Engineer: The target is a bacterial VRR-NUC domain-containing protein, or possibly one domain of it: MPKQLTLTPEQLQATILEDAVESTIITGLKAYGYWVDHSSAKSFKPGENGKGYGATKGISDLFVSHPAYPIAAWAHVEVKRPVGGRLSKAQGLRFRDGRMYCVQSWEEALWAIAHFEAEVCLWKGPATREWRRIGSPVPAEGRCLPRG

The starting design is a 73-residue minibinder: MSREERLRRLLEQFKVDVVRKARELLERGLASREELIDIIADIYVAEADRLFGGRISLEEARERARREFAELL

Where do they meet?

Analyst: Mainly along a target helix carrying Leu12, Ile16, Leu17 and Ala20. The binder's first helix lies against it through Phe14, Asp17, Val18, Lys21 and Leu25, and its second through Ile39, Ile40 and Ile43. The loop between them reaches target Leu7, while binder Arg50 forms a salt bridge with target Glu107. All the structures and outcomes here are model predictions, likely but unverified by measurement.

Engineer: Call the best design so far the reference. How does the first step, Leu30 to Ala with Ile39 to Thr, compare?

Analyst: It is predicted to bind about as the reference does, so neither mutation stays. In the loop, Ala30 keeps the contact and backbone hydrogen bond with target Leu7. In the second helix, the shorter, more polar Thr39 loses target Pro9 but still meets Leu12 and Gln13.

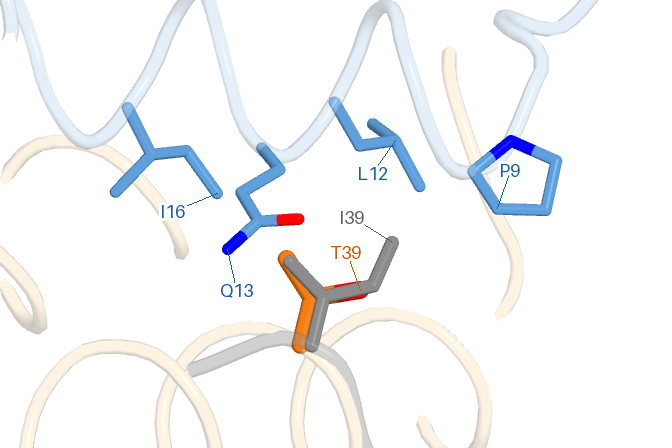
Ile39 to Thr, with the old side chain in gray, the new one in orange, and target Pro9, Leu12, Gln13 and Ile16 in blue. Throughout, dashed lines are the polar contacts of just the one model drawn; the text goes by what most predictions agree on, which may be fewer bonds.

Engineer: What happens to affinity with Leu10 to His and Leu30 to Ala?

Analyst: Predicted affinity rises, and this pair becomes the reference. Ala30 again preserves the link to target Leu7. In the first helix, Leu10 rests against target Trp106, whereas His10 only grazes it and Thr24. Binder Arg6 also gains contact with target Arg133. That might help, but neither mutation appears alone, so neither can take the credit.

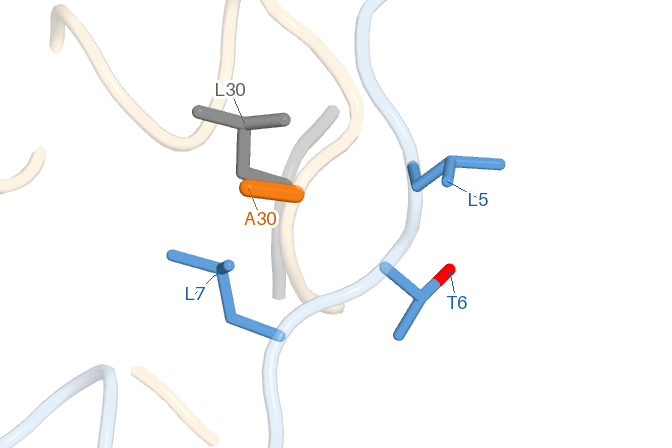
Leu30 to Ala beside target Leu5, Thr6 and Leu7.

Engineer: Is Glu35 to Gln better, worse or a tie?

Analyst: A predicted tie, so Glu35 stays. This second-helix glutamate has no consistent partner, while neutral glutamine settles against target Leu12. The added contact seems too peripheral to matter.

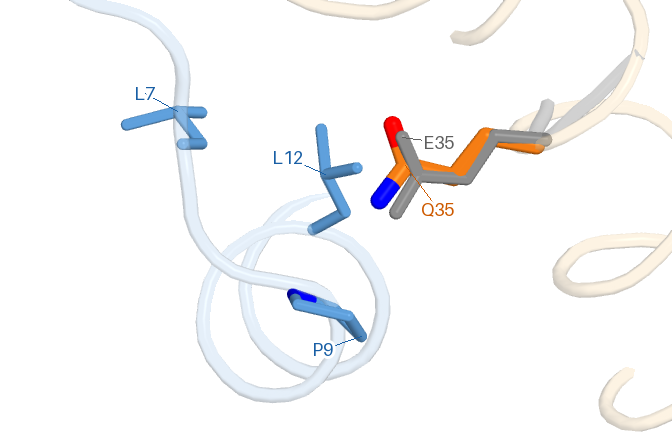
Glu35 to Gln near target Leu7, Pro9 and Leu12.

Engineer: What does Ala30 to Phe do?

Analyst: It leaves modelled binding essentially unchanged, and Ala30 is kept. Phenylalanine still lies against target Leu7, but the backbone hydrogen bond goes. The larger nonpolar surface may make up for it.

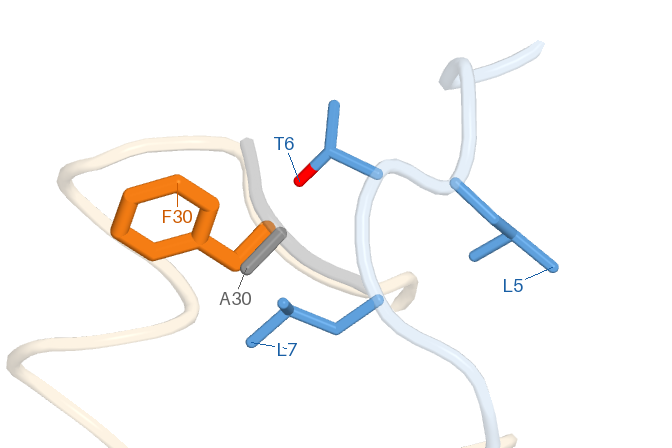
Ala30 to Phe alongside target Leu5, Thr6 and Leu7.

Engineer: Is Ala31 to Gly worth pursuing?

Analyst: Yes, it is predicted to bind better, and it joins the reference. Losing the methyl group leaves this loop position hardly touching target Leu12, but binder Leu36 now packs there. Glycine's small size and backbone freedom may let the second helix seat more closely. The gain comes even though binder Asp17 loses its hydrogen bond to the backbone of target Thr24.

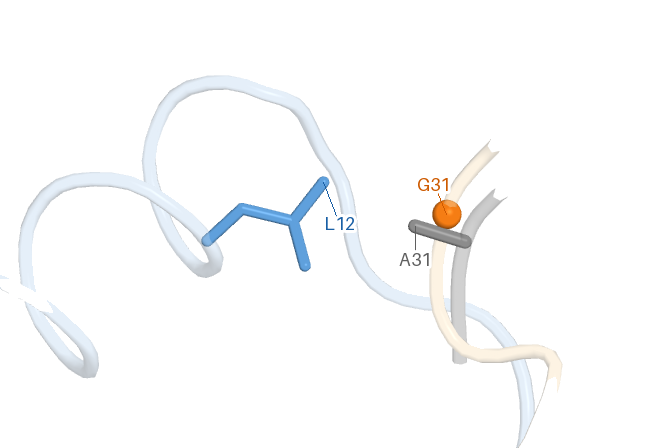
Ala31 to Gly next to target Leu12.

Engineer: Would Ile39 to Val hold the target more firmly?

Analyst: No, about as firmly in the model, so Ile39 remains. Like threonine, valine keeps target Leu12 and Gln13 and gives up Pro9. Binder Glu35 also loses a contact with Leu12 that it makes in the current reference. Reaching Pro9 appears optional.

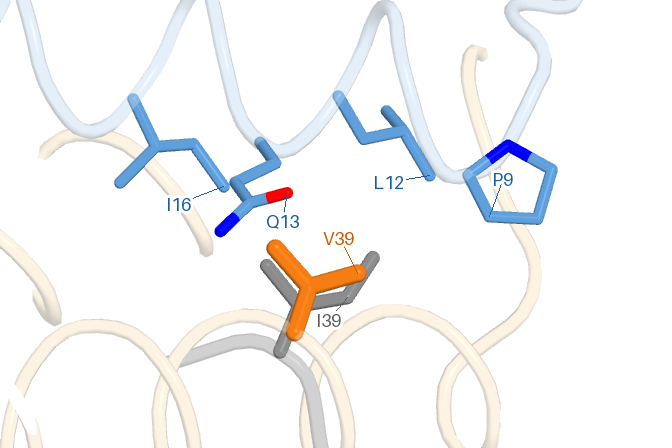
Ile39 to Val among target Pro9, Leu12, Gln13 and Ile16.

Engineer: How does Phe14 to Leu compare with the reference?

Analyst: It is expected to bind more weakly and is dropped. The phenylalanine ring covers target Ala20, which leucine scarcely reaches. Along the same helix, His10 loses its packing against target Trp106, and Asp17 trades a hydrogen bond with target Thr24 for one with Ser23. Alanine leaves a shallow space on the target helix, and a broad ring probably fills it better.

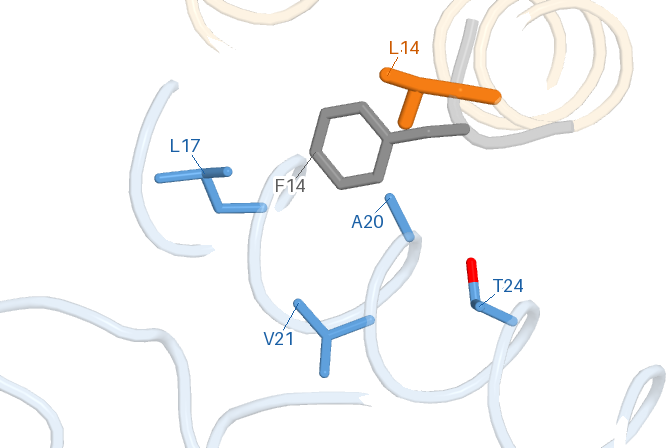
Phe14 to Leu facing target Leu17, Ala20, Val21 and Thr24.

Engineer: What happens to affinity with Glu35 to Gln, now that Gly31 is in place?

Analyst: Computed affinity holds steady, and the reference stands. This time glutamate is the one resting on target Leu12, while glutamine just brushes Leu12 and Pro9. In both backgrounds, the charge here seems to count for little.

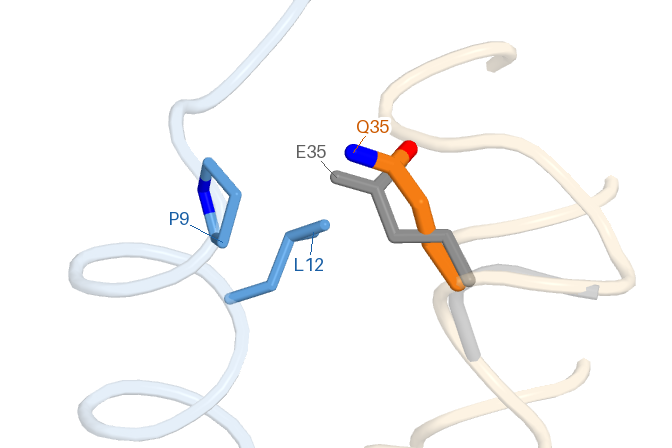
Glu35 to Gln beside target Pro9 and Leu12.

Engineer: Better, worse or a tie for Phe14 to His with Arg28 to Leu?

Analyst: Worse, by prediction, so both are discarded. His14 makes only glancing contact with target Ala20, and binder Asp17 again loses its hydrogen bond to target Thr24. At the end of the first helix, Leu28 gives up arginine's faint contacts with target Gln4 and Leu5. The resemblance to Leu14 makes the smaller, more polar ring a suspect, though this step cannot separate the mutations.

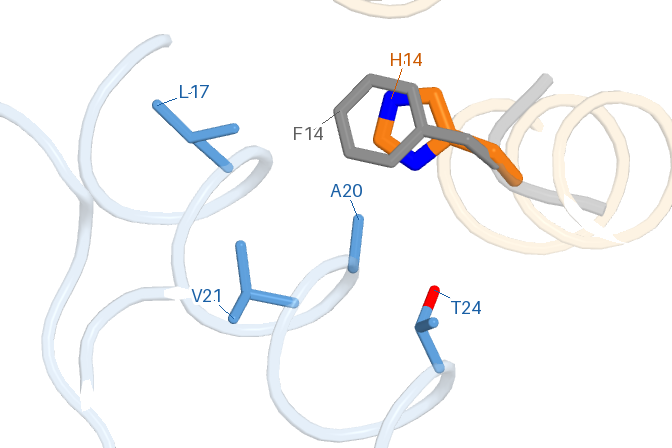
Phe14 to His opposite target Leu17, Ala20, Val21 and Thr24.

Engineer: What does Arg28 to Lys do?

Analyst: It leaves predicted binding about the same, and Arg28 stays. Lysine retains the positive charge and a light touch on target Gln4, but not on Leu5. So faint a contact probably offers little to lose.

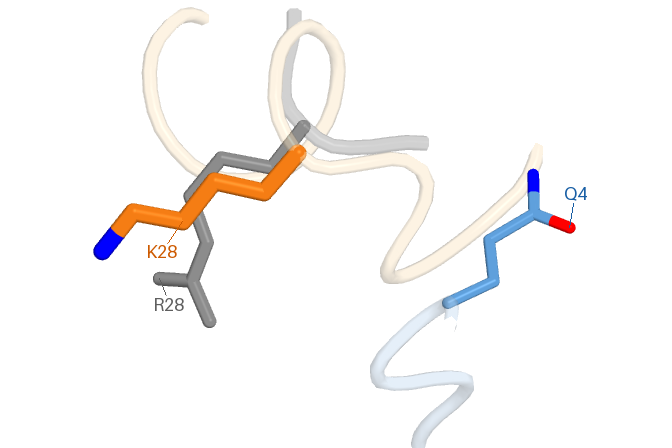
Arg28 to Lys near target Gln4.

Engineer: Is Leu25 to Tyr worth pursuing?

Analyst: No, it is predicted to bind far worse, so Leu25 stays. Leucine meets target Ile16, while tyrosine spreads across Leu7, Leu12, Thr15 and Ile16, and binder Lys21 gains a salt bridge with target Asp19. But binder Ala30 loses both its packing and its backbone hydrogen bond with Leu7, and Glu35 comes off Leu12. The bulky ring seems to wedge the loop away from the target, at a cost its new contacts cannot repay.

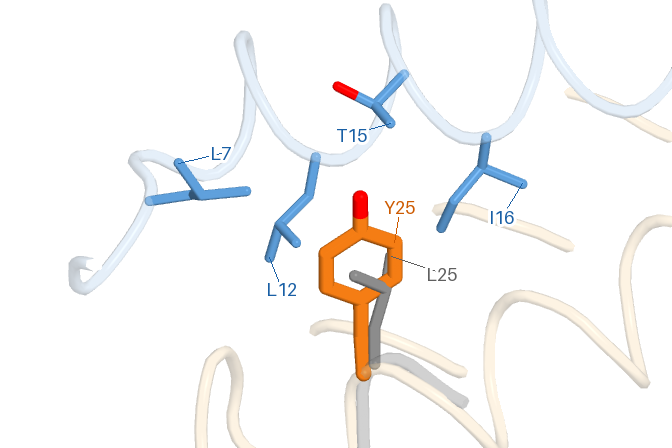
Leu25 to Tyr among target Leu7, Leu12, Thr15 and Ile16.

Engineer: Would Ile56 to Val give a firmer hold?

Analyst: No, the expected hold is about the same, and Ile56 is retained. Neither side chain at this loop position makes lasting contact with the target, which fits the lack of effect.

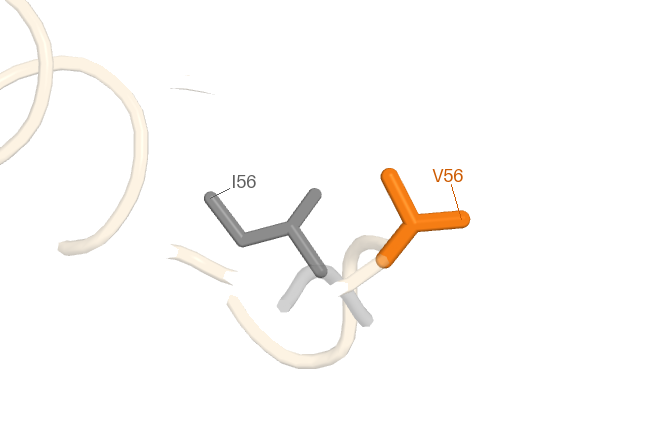
Ile56 to Val, with no target residue close enough to draw.

Engineer: How does the Ala22 to Arg variant bind?

Analyst: Far more weakly than the reference in the prediction, and it is set aside. Ala22, in the first helix, only skims target Ile16. With arginine the model cannot place the binder reliably, so there are no new contacts to interpret. A long, charged side chain plausibly has no room beside this nonpolar patch.

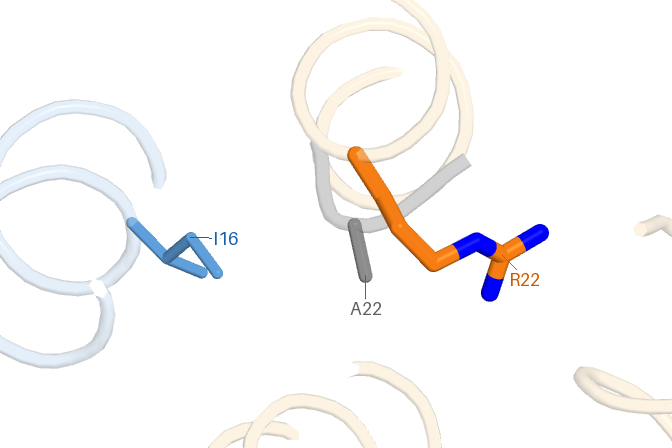
Ala22 to Arg near target Ile16.

Engineer: What happens to affinity with Arg6 to Lys and Ala30 to Val?

Analyst: Predicted affinity falls, so neither is carried forward. Like arginine, Lys6 forms a salt bridge with target Glu130 and lies against the similarly charged Arg133. Val30 packs with target Leu5 and Leu7 but loses the backbone hydrogen bonds that Ala30 makes to them in this reference. Binder Leu36 leaves target Leu12 and Ile39 leaves Pro9, although Asp17 regains its bond to the Thr24 backbone.

Branched valine may distort the loop, but the lysine cannot be cleared. Phe30 also lacks the backbone bond and ties, so that loss is an incomplete explanation.

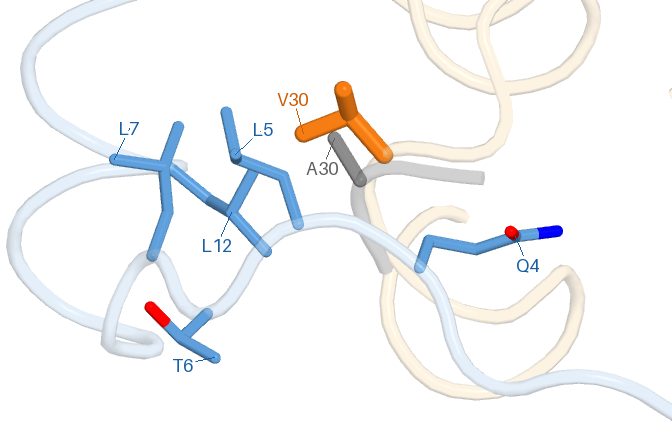
Ala30 to Val beside target Gln4, Leu5, Thr6, Leu7 and Leu12.

Engineer: Is Ile43 to Glu better, worse or a tie?

Analyst: Far worse in the model, so Ile43 stays. From the second helix, isoleucine spans target Gln13, Ile16 and Leu17, while glutamate keeps only Leu17. The distant salt bridge between binder Arg6 and target Glu130 also disappears. An unpaired charge on this oily surface is likely costly enough to shift the whole binder.

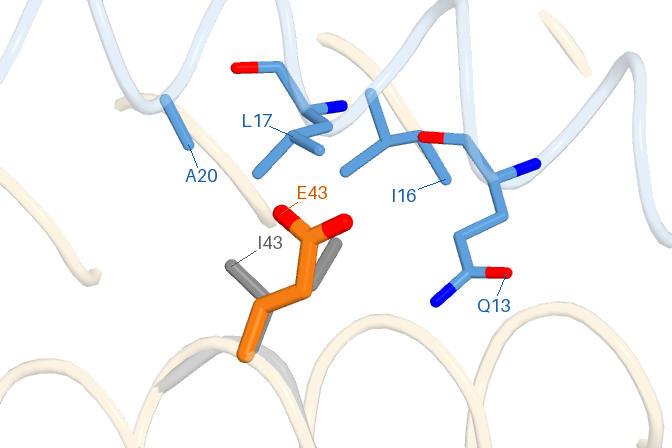
Ile43 to Glu, with the old binder overlaid on the new pose, near target Gln13, Ile16, Leu17 and Ala20.

Engineer: What do Leu36 to Phe and Leu51 to Ile do together?

Analyst: They impair modelled binding, and both are left behind. Both sit in the second helix. Phe36 keeps target Leu12 and adds Ile16, while Ile51 loses leucine's slight contact with target Glu107. The first helix suffers more: Arg6 loses its salt bridge to target Glu130, His10 its packing on Trp106, and Asp17 its hydrogen bond to Thr24. The larger ring might tilt the binder, but either mutation could be responsible.

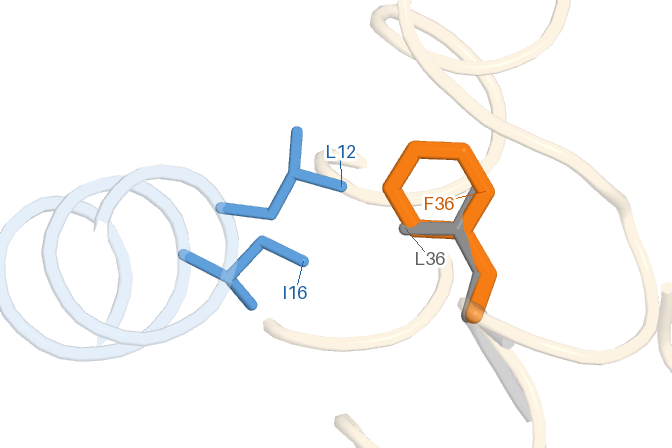
Leu36 to Phe against target Leu12 and Ile16.

Engineer: Is Asp17 to Asn worth pursuing?

Analyst: Yes, it is expected to bind better, and it becomes the reference. Asparagine keeps aspartate's packing with target Ala20 and Ser23 and its hydrogen bond to Thr24, while binder Phe14 gains contact with target Val21. The two side chains are almost the same shape, so the benefit probably comes from removing a partly buried charge that has no salt-bridge partner on the target.

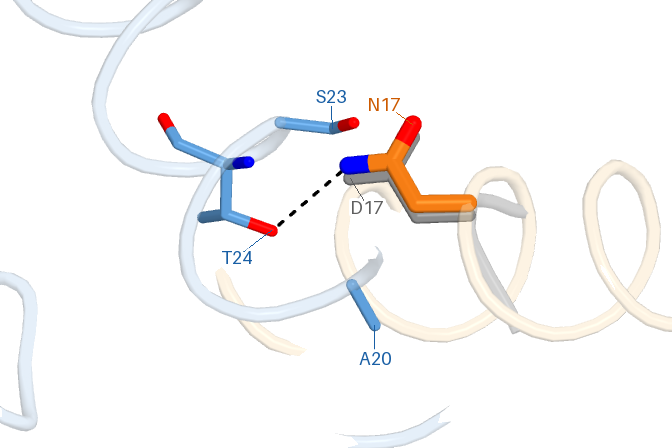
Asp17 to Asn facing target Ala20, Ser23 and Thr24.

Engineer: Would Gln13 to Val in the binder hold the target more firmly?

Analyst: No, about as firmly by prediction, so Gln13 stays. From the first helix, glutamine touches target Thr27, and valine touches both Thr24 and Thr27. This spot seems to accept polar and nonpolar side chains alike.

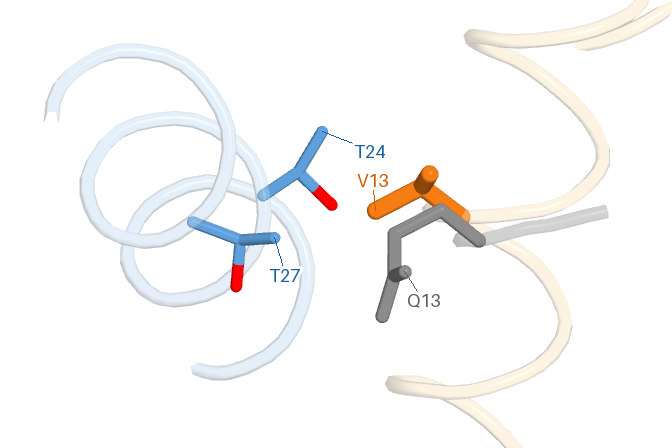
Gln13 to Val beside target Thr24 and Thr27.

Engineer: Which design comes out best overall?

Analyst: The one carrying Leu10 to His, Asp17 to Asn, Leu30 to Ala and Ala31 to Gly. It is predicted to bind far better than the starting design, and the model is confident of its interface.

Its sequence is: MSREERLRRHLEQFKVNVVRKARELLERGAGSREELIDIIADIYVAEADRLFGGRISLEEARERARREFAELL

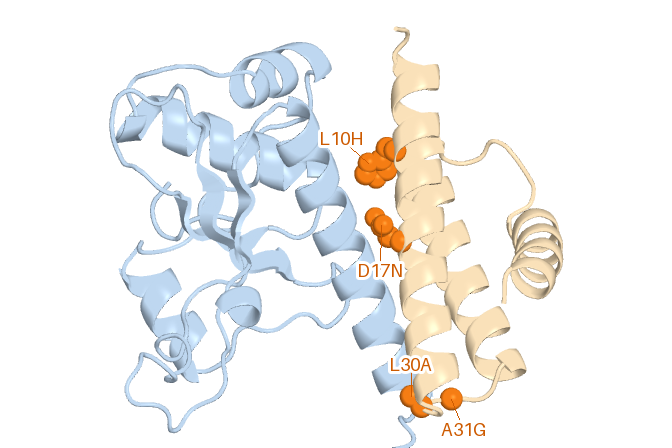
The final complex, with the target in pale blue, the binder in pale orange, and the side chains that differ from the start as orange spheres.

Engineer: So what does this target want from a binder?

Analyst: The predictions favor a closely fitted nonpolar face over target Leu12, Ile16, Leu17 and Ala20. Binder Leu25, Leu36, Ile39, Ile40 and Ile43 supply the aliphatic side chains, and Phe14 lays a large ring over target Ala20 and Val21. They also favor a neutral hydrogen-bonding residue at binder position 17, facing target Thr24, and a loop with Ala30 and Gly31 that lets the backbone pair with target Leu7.

At the margins, the best model has binder Arg6 and Arg50 paired with target Glu130 and Glu107, Arg20 hydrogen-bonded to Ser23, and His10 against Trp106, though their separate contributions are unknown. Binder positions 13, 28, 35, 39 and 56 tolerate the single mutations tried, with no predicted gain.

The predictions argue against charge at position 43, a long charged side chain at 22, a bulky ring at 25 and a smaller side chain at 14. Extra contact at one position appears to be a poor trade when it loosens the loop or the first helix.